Substitutions in a helical minibinder against the exosome component Rrp4

The binder covers a surface of strands and loops on Rrp4, an RNA-binding subunit of the exosome, here from an archaeon of the TACK group. This surface mixes nonpolar side chains with charged groups and exposed backbone. All structures and effects on binding described here come from computation, and none has been measured.

Target sequence: MPTFFERRQIVTPGDLIAEGDYLAGENTYTEDNRIYASRVGIVEYENKKINIVALRAFYIPKIGDIVIGTVVEVGFNGWTIDINAPYSALLRASEVLSRPFKPQKDELSQVLSMGDLVVAKITAYDRSHDPQLSVSEPGLGKITRGQIIRVTSTKIPRIIGRKGSMVSMITQETGCQIILGLNGVILVTGKNPEDEELALMAIRKIEEESHTSGLTDRITQMLKEEKTKGEEKTKNESKS

Starting binder sequence: PYTKEQKEELILIDEYLEQLRKWAKREGVDTRRQEKYEEKGDYEGKLKALQLYLRARARVRRRKARQ

Predicted complex (target, then binder):
């Protein structure tokens, strides 16, 4: 009954670690009497139990997630998109262009270039294939305005809040539109830079204080106070 | 400045990078891109280098599986 990795070897999501009489521990899963890694990390064996000491920095793709990615390669029939996962994602030209499509690299780079940011949805992913993206739904596609803030992907649920209460509060208090990529990339778009900065300030504070109680009330109060400071500055400047 | 989580993970990232550098040397893999990011010495650079090493390893494994 084989193992395919030695103790402390680094594994990635989807790597086959063992077959047969083994127990799935932390950051592993079982399928058909085979144990697979669910995270990037180092293998540990406790007798027959297999654990992974996981790295938390990488986003682990899930079908249906909205992500914000960066174009890192313009390929033959699409783009390679970095989504902060262990592996890159694919955005096919057919998901972006009208038909018919002629596969020339120069034509694709006129649509999306190296370094461009894209809001996309994960439509396919398994251990045999890189994640596939779509931009077909409303609100997805190339990012042309707004500010980006990056957080650890595990903090995104806290920024959303229960039933979206936290992100809705930020939107209400700042007037910004906020797109939360589950991969830890956030787009903030407001009417002016002051509103965007206010929203960024709130997001940073949530990330820093995510383990504390009373966070929603503190963020709300902070936003109201910063808005009052901005109104006082504007009034004082207009008097000169 | 790094978050507490980023500081804790830098230790793990350095261990992972050491393993993958040794792997790449054994396999004769071109590591110039990875080294460029790693030389920055910061969290994002090391994380990007790690990502590129993992992608290179996946490519080598796919190539060997077809043989």
């Amino acid at each position: 009954m084989p193992t395919f990795f030695e103790r402390r070897q680094i594994v990635t999501p989807g790597d086959l670690i063992a077959e047969g009489d083994y127990l799935a521990g932390e950051n592993t899963y079982t399928e058909d009497n085979r144990i697979y890694a669910s995270r990037v990390g180092i293998v540990e064996y406790e007798n027959k139990k297999i654990n992974i000491v996981a790295l938390r920095a990488f986003y682990i793709p899930k079908i249906g997630d909205i992500v914000i990615g960066t174009v890192v390669e313009v390929g033959f029939n699409g783009w390679t998109i970095d989504i902060n996962a262990p592996y890159s994602a694919l955005l096919r030209a057919s998901e972006v262009l009208s038909r018919p499509f002629k596969p020339q690299k120069d034509e694709l780079s006129q649509v999306l270039s190296m370094g461009d940011l894209v809001v996309a949805k994960i439509t396919a992913y398994d251990r045999s294939h890189d994640p596939q993206l779509s931009v077909s739904e409303p609100g997805l596609g190339k990012i042309t305005r707004g500010q980006i803030i990056r957080v650890t992907s595990t903090k995104i649920p806290r920024i959303i809040g229960r039933k979206g209460s936290m992100v809705s509060m930020i939107t209400q208090e700042t007037g910004c539109q906020i797109i939360l990529g589950l991969n830890g990339v956030i787009l903030v778009t407001g009417k002016n830079p002051e509103d965007e900065e206010l929203a960024l300030m709130a997001i940073r504070k949530i990330e820093e204080e995510s383990h504390t109680s009373g966070l929603t009330d503190r963020i709300t109060q902070m936003l109201k106070e910063e808005k009052t400071k901005g109104e006082e500055k504007t009034k004082n400047e207009s008097k000169s | 400045p790094y978050t507490k989580e980023q500081k804790e993970e830098l230790i793990l990232i350095d261990e992972y990078l050491e393993q993958l550098r040794k792997w790449a040397k054994r396999e004769g893999v071109d590591t110039r891109r990875q080294e460029k990011y790693e030389e920055k010495g910061d969290y994002e650079g090391k994380l990007k280098a790690l990502q590129l090493y993992l992608r290179a390893r996946a490519r080598v494994r796919r190539r060997k599986a077809r043989q």

The 67-residue binder meets the target through its first and third helices. Each candidate is made from, and compared with, the best design so far, called the template. Substitutions are always in the binder, and target residues are identified as such.

For Q51K with R55W, both in helix 3, the predicted change in binding is a large increase. Q51 hydrogen-bonds to target D82 and the backbone of target A85, whereas K51 forms a salt bridge with that aspartate, keeping the contact with target F58. R55 gives up its own bridge to target D82, as does binder K48. In its place, W55 spreads over target V72, D82, P86, Y87 and S88 and hydrogen-bonds to the target A85 backbone. The pair plausibly divides the work, with lysine meeting the charge and the indole covering a broad patch, though their shares cannot be separated. This candidate becomes the template.

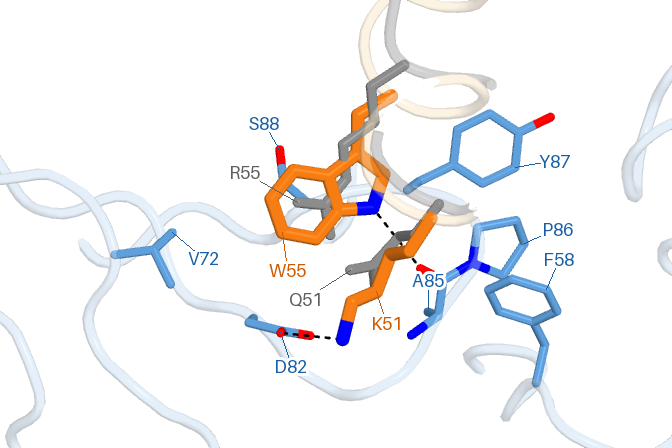
Q51K and R55W beside target F58, D82 and Y87, with old side chains in gray, new ones in orange and target residues in blue. Here and below, any dashes link polar atoms that lie close in one sampled model; some don't hold up in repeat predictions, and the text doesn't count them.

The variant carrying E9Q and R57K is predicted to destabilize binding. In helix 1, Q9 still lies against target L55 and R56 but loses the hydrogen bond to the backbone of target A57. In helix 3, K57 pairs with target D15 but gives up the packing and backbone hydrogen bond that arginine makes with target I10. The new salt bridge apparently does not repay these losses, and the template stands.

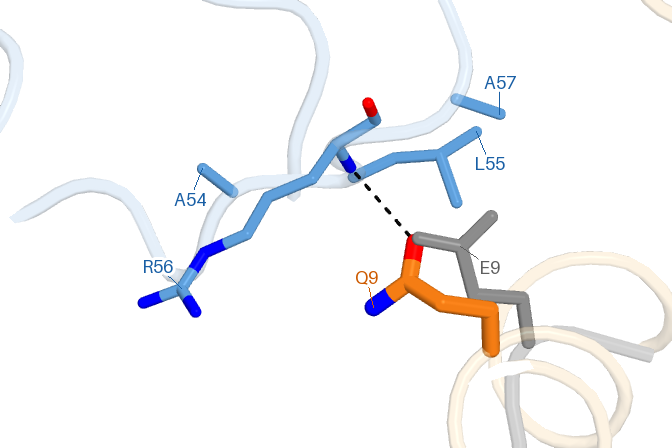
E9Q beside target L55, R56 and A57.

L12D with R61K probably gives a much worse binder, according to the model. L12, in helix 1, only grazes target A54 and L55, and the aspartate brings a charge near that nonpolar surface while scarcely reaching target R8. K61, in helix 3, keeps the salt bridge with target D15 but loses arginine's contact with target F5. Binder I13 and Y16 also lose some packing, so poorer nonpolar contact may explain the rejection.

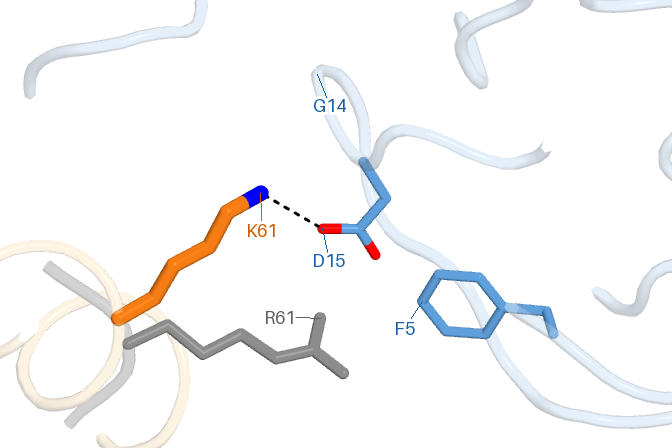
R61K beside target F5 and D15.

E9P with K51R is predicted to be affinity-neutral. Proline abandons the contacts of E9 with the target loop from L55 to A57, while R51 preserves the salt bridge with target D82 and the packing on target F58. Binder K48 regains its bridge to the same aspartate. Either the E9 contacts are dispensable or gains elsewhere offset them. The template is unchanged.

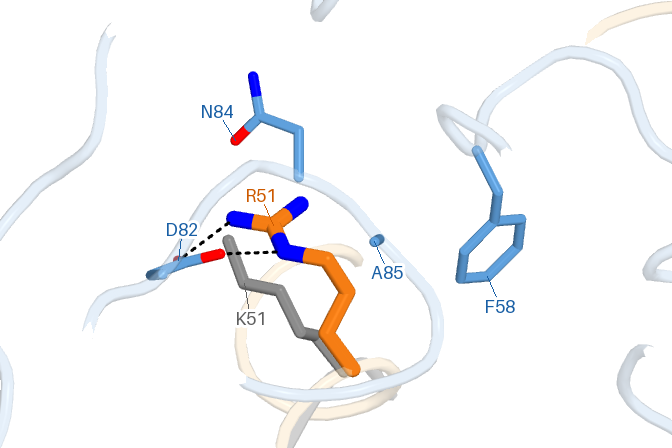
K51R beside target F58, D82 and N84.

The computed effect of E15D with R57E is a large decrease in binding. D15, in binder helix 1, retains the salt bridge with target R8. E57, however, loses its hold on target I10 and only brushes target T12. It also places a negative charge near target D15, making repulsion a likely contributor. Neither substitution is kept.

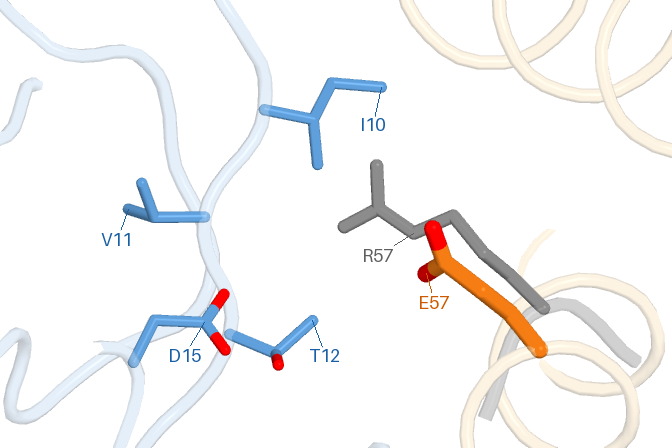
R57E beside target I10, T12 and D15.

The E8V and R62L variant is modelled as destabilizing for binding. E8, in helix 1, has little contact to lose. R62, in helix 3, rests on target Y87 and the loop from target S128 to D130, with a backbone hydrogen bond and a salt bridge. Leucine can make neither bond and hardly reaches the loop, which is the likelier cause. The template stays.

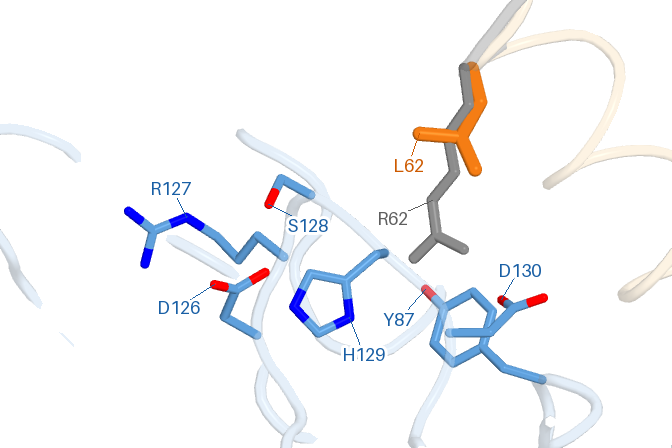
R62L beside target Y87, S128, H129 and D130.

A much weaker binder is expected from E9D with K51M. D9 reproduces the contacts of the glutamate. M51 still lies against target F58 and D82 but, being uncharged, cannot form a salt bridge. Although binder K48 takes up a bridge to target D82, the candidate is rejected, suggesting that the positive charge is most useful at position 51 itself.

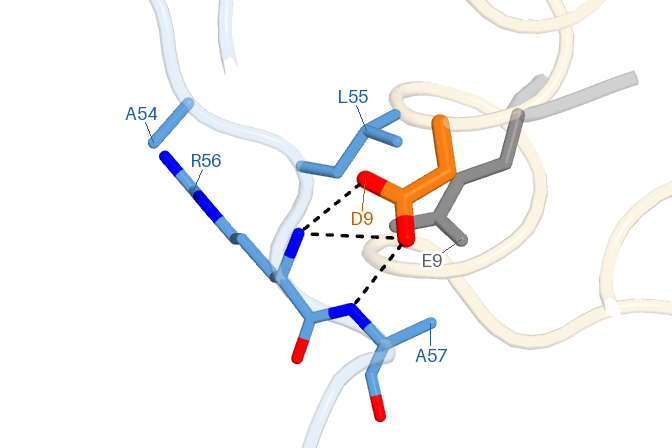
E9D beside target L55, R56 and A57.

E5D with Y16K, both in helix 1, is predicted to be strongly affinity-reducing. The shorter D5 loses the salt bridge with target K155. Y16 covers target I10, G41, I42 and L55, whereas K16 contacts only target I10. The binder shifts on the surface, and its E9 loses contact with target R56 and A57. A charged side chain seems ill suited to this nonpolar patch, and the pair is dropped.

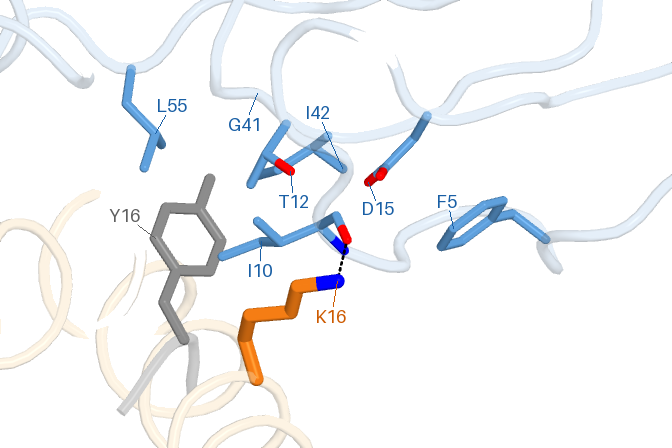
Y16K beside target I10, G41, I42 and L55.

For W55D with A58Y, predicted binding falls sharply. Aspartate leaves the patch under the tryptophan nearly bare and adds a negative charge near target D82, whose salt bridge with binder K51 disappears. Y58, about a turn further along helix 3, touches target Y87 as the alanine does and finds no new partner. Loss of the indole is the more plausible explanation, and the template is retained.

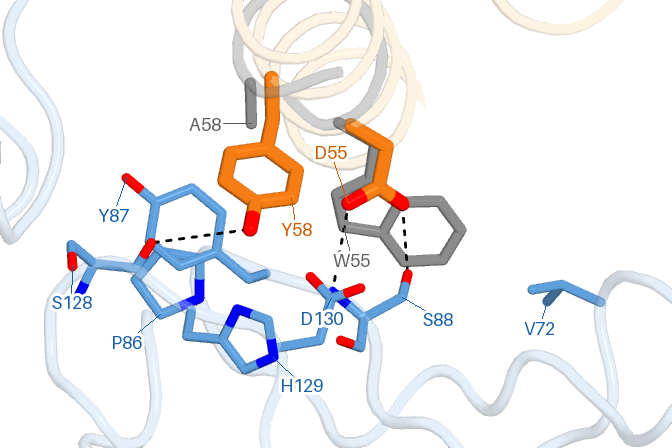
W55D and A58Y beside target V72, P86, Y87 and S88.

The variant with Q19W and W55K is computed to be strongly destabilizing for binding. The model cannot place it on the target with confidence, so its contacts are unknown. In the template, Q19 of helix 1 hydrogen-bonds to the backbone of target R8 and I10, which a bulky indole is unlikely to reproduce, and W55 supplies broad packing that lysine would probably lose. Either could be responsible, and neither is carried forward.

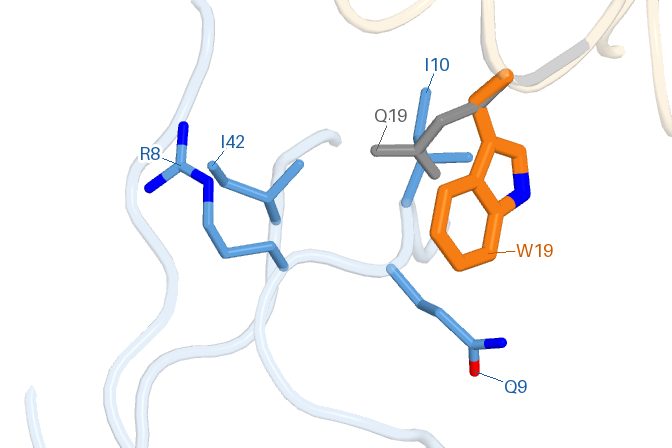
Q19W, laid onto the earlier design's pose, beside target R8, Q9, I10 and I42.

Y43Q with R61S, both in helix 3, likely makes a far poorer binder in the prediction. Y43 has only a marginal contact with target A57, and glutamine has none that persists. Serine is too short and lacks the charge to replace R61, so both the packing on target F5 and the salt bridge with target D15 vanish. These losses are the more obvious cause, and the template remains.

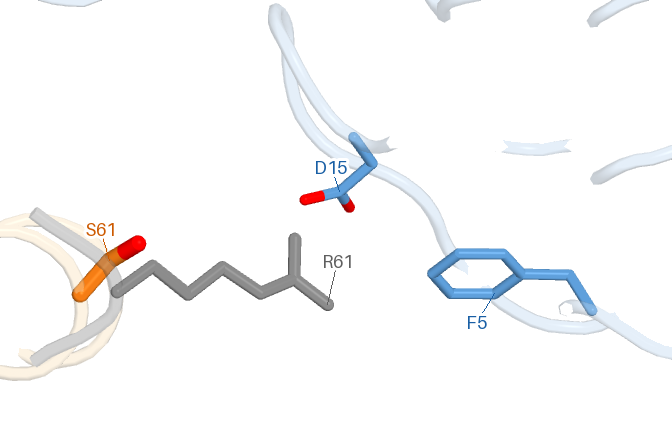
R61S beside target F5 and D15.

Y16L with R33E is predicted to be affinity-enhancing. L16 keeps the contacts with target I10 and L55 but gives up those with target G41 and I42 and the hydrogen bond to the target V53 backbone. Binder L12 now settles against target I42 and A54, perhaps because the smaller neighbour leaves it room. Position 33, in helix 2, has no lasting target contact before or after, though an effect through charge or folding cannot be excluded. The salt bridge from binder E5 to target K155 is lost. This candidate becomes the template, with Q51K and R55W retained.

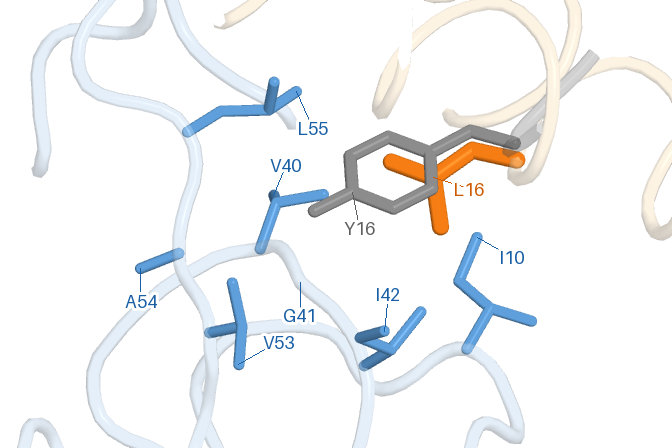
Y16L beside target I10, I42, V53 and L55.

For L16M with K51R, the model shows essentially no change in binding. Methionine contacts target I10 and L55 just as leucine does. R51 again keeps the salt bridge with target D82, and here adds a hydrogen bond to target N84. Each substitution preserves the character of its position, which fits the outcome, and the template is not replaced.

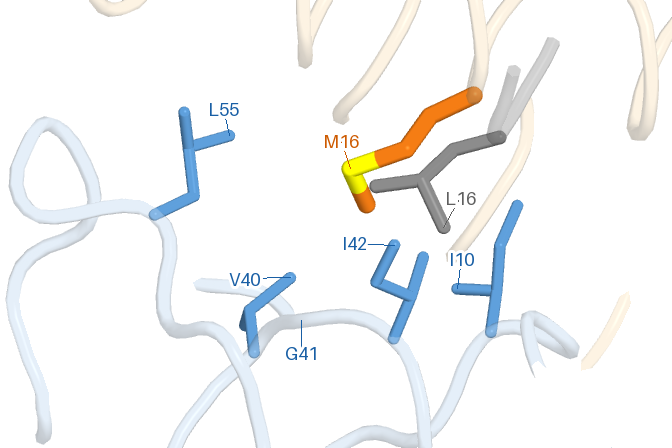
L16M beside target I10, I42 and L55.

The E9L and W55H variant destabilizes binding in the prediction. L9 keeps contact with target L55 but loses target R56. H55 preserves the hydrogen bond to the target A85 backbone and the contact with target Y87, yet the smaller ring no longer reaches target V72, D82 or S88. The hydrogen bond alone thus seems insufficient, although position 9 may share the cost. Both substitutions are set aside.

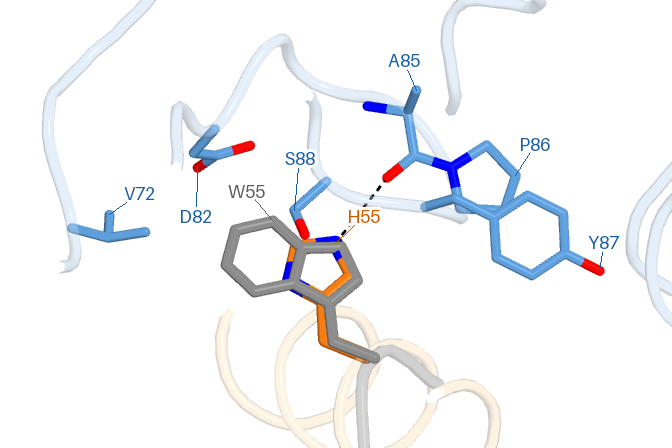
W55H beside target V72, D82, A85 and Y87.

L12V with L20F, both in helix 1, is expected to give a poorer binder. L12 now sits among target I42, V53, A54 and L55, and the shorter valine reaches only the last of these. F20 touches target I10, as leucine does, and gains no other partner. Binder L16 extends onto target G41 and I42, apparently without making up the loss, and the template holds.

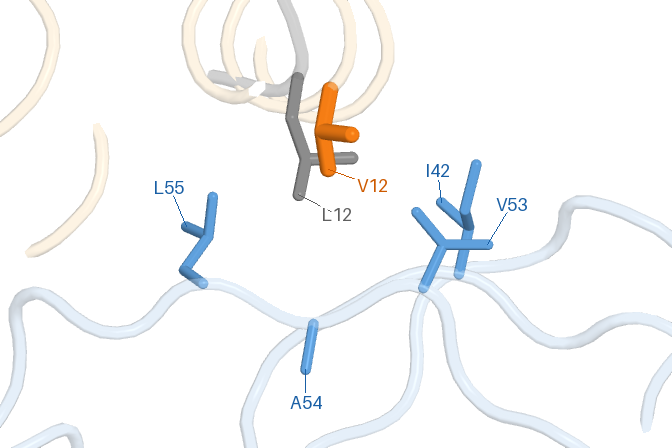
L12V beside target I42, V53, A54 and L55.

The best design overall carries Y16L, R33E, Q51K and R55W. It is predicted to bind far better than the starting design, and its interface is modelled with confidence.

Final binder sequence: PYTKEQKEELILIDELLEQLRKWAKREGVDTREQEKYEEKGDYEGKLKALKLYLWARARVRRRKARQ

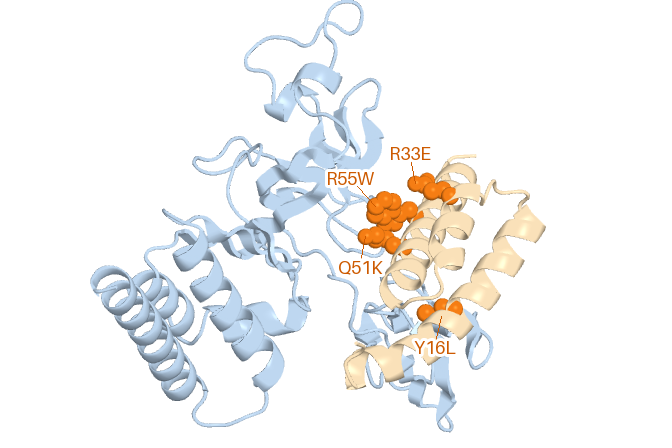
The final complex, with the target in pale blue, the binder in pale orange and side chains that differ from the start as orange spheres.

Because the substitutions come in pairs, preferences at single positions remain inferences. On helix 1, the predictions favor leucine at 12 and leucine or methionine at 16, covering the nonpolar patch around target I10, I42 and L55. The best design also keeps Q19 against the backbone of target R8 and I10, and E15 paired with target R8. Position 9 is less clear, since even proline appears in a neutral candidate.

On helix 3, the predictions favor tryptophan at 55 over the patch from target V72 to Y87, and lysine or arginine at 51 opposite target D82. Binder L47, L50 and L54 remain against target F58 in the best design. Arginine is favored at 57 and 61, near target D15, and at 62, opposite target D130. The changes to avoid are charged residues at 12, 16 or 55, smaller side chains at 12 or 55, and loss of positive charge at 51, 57, 61 or 62.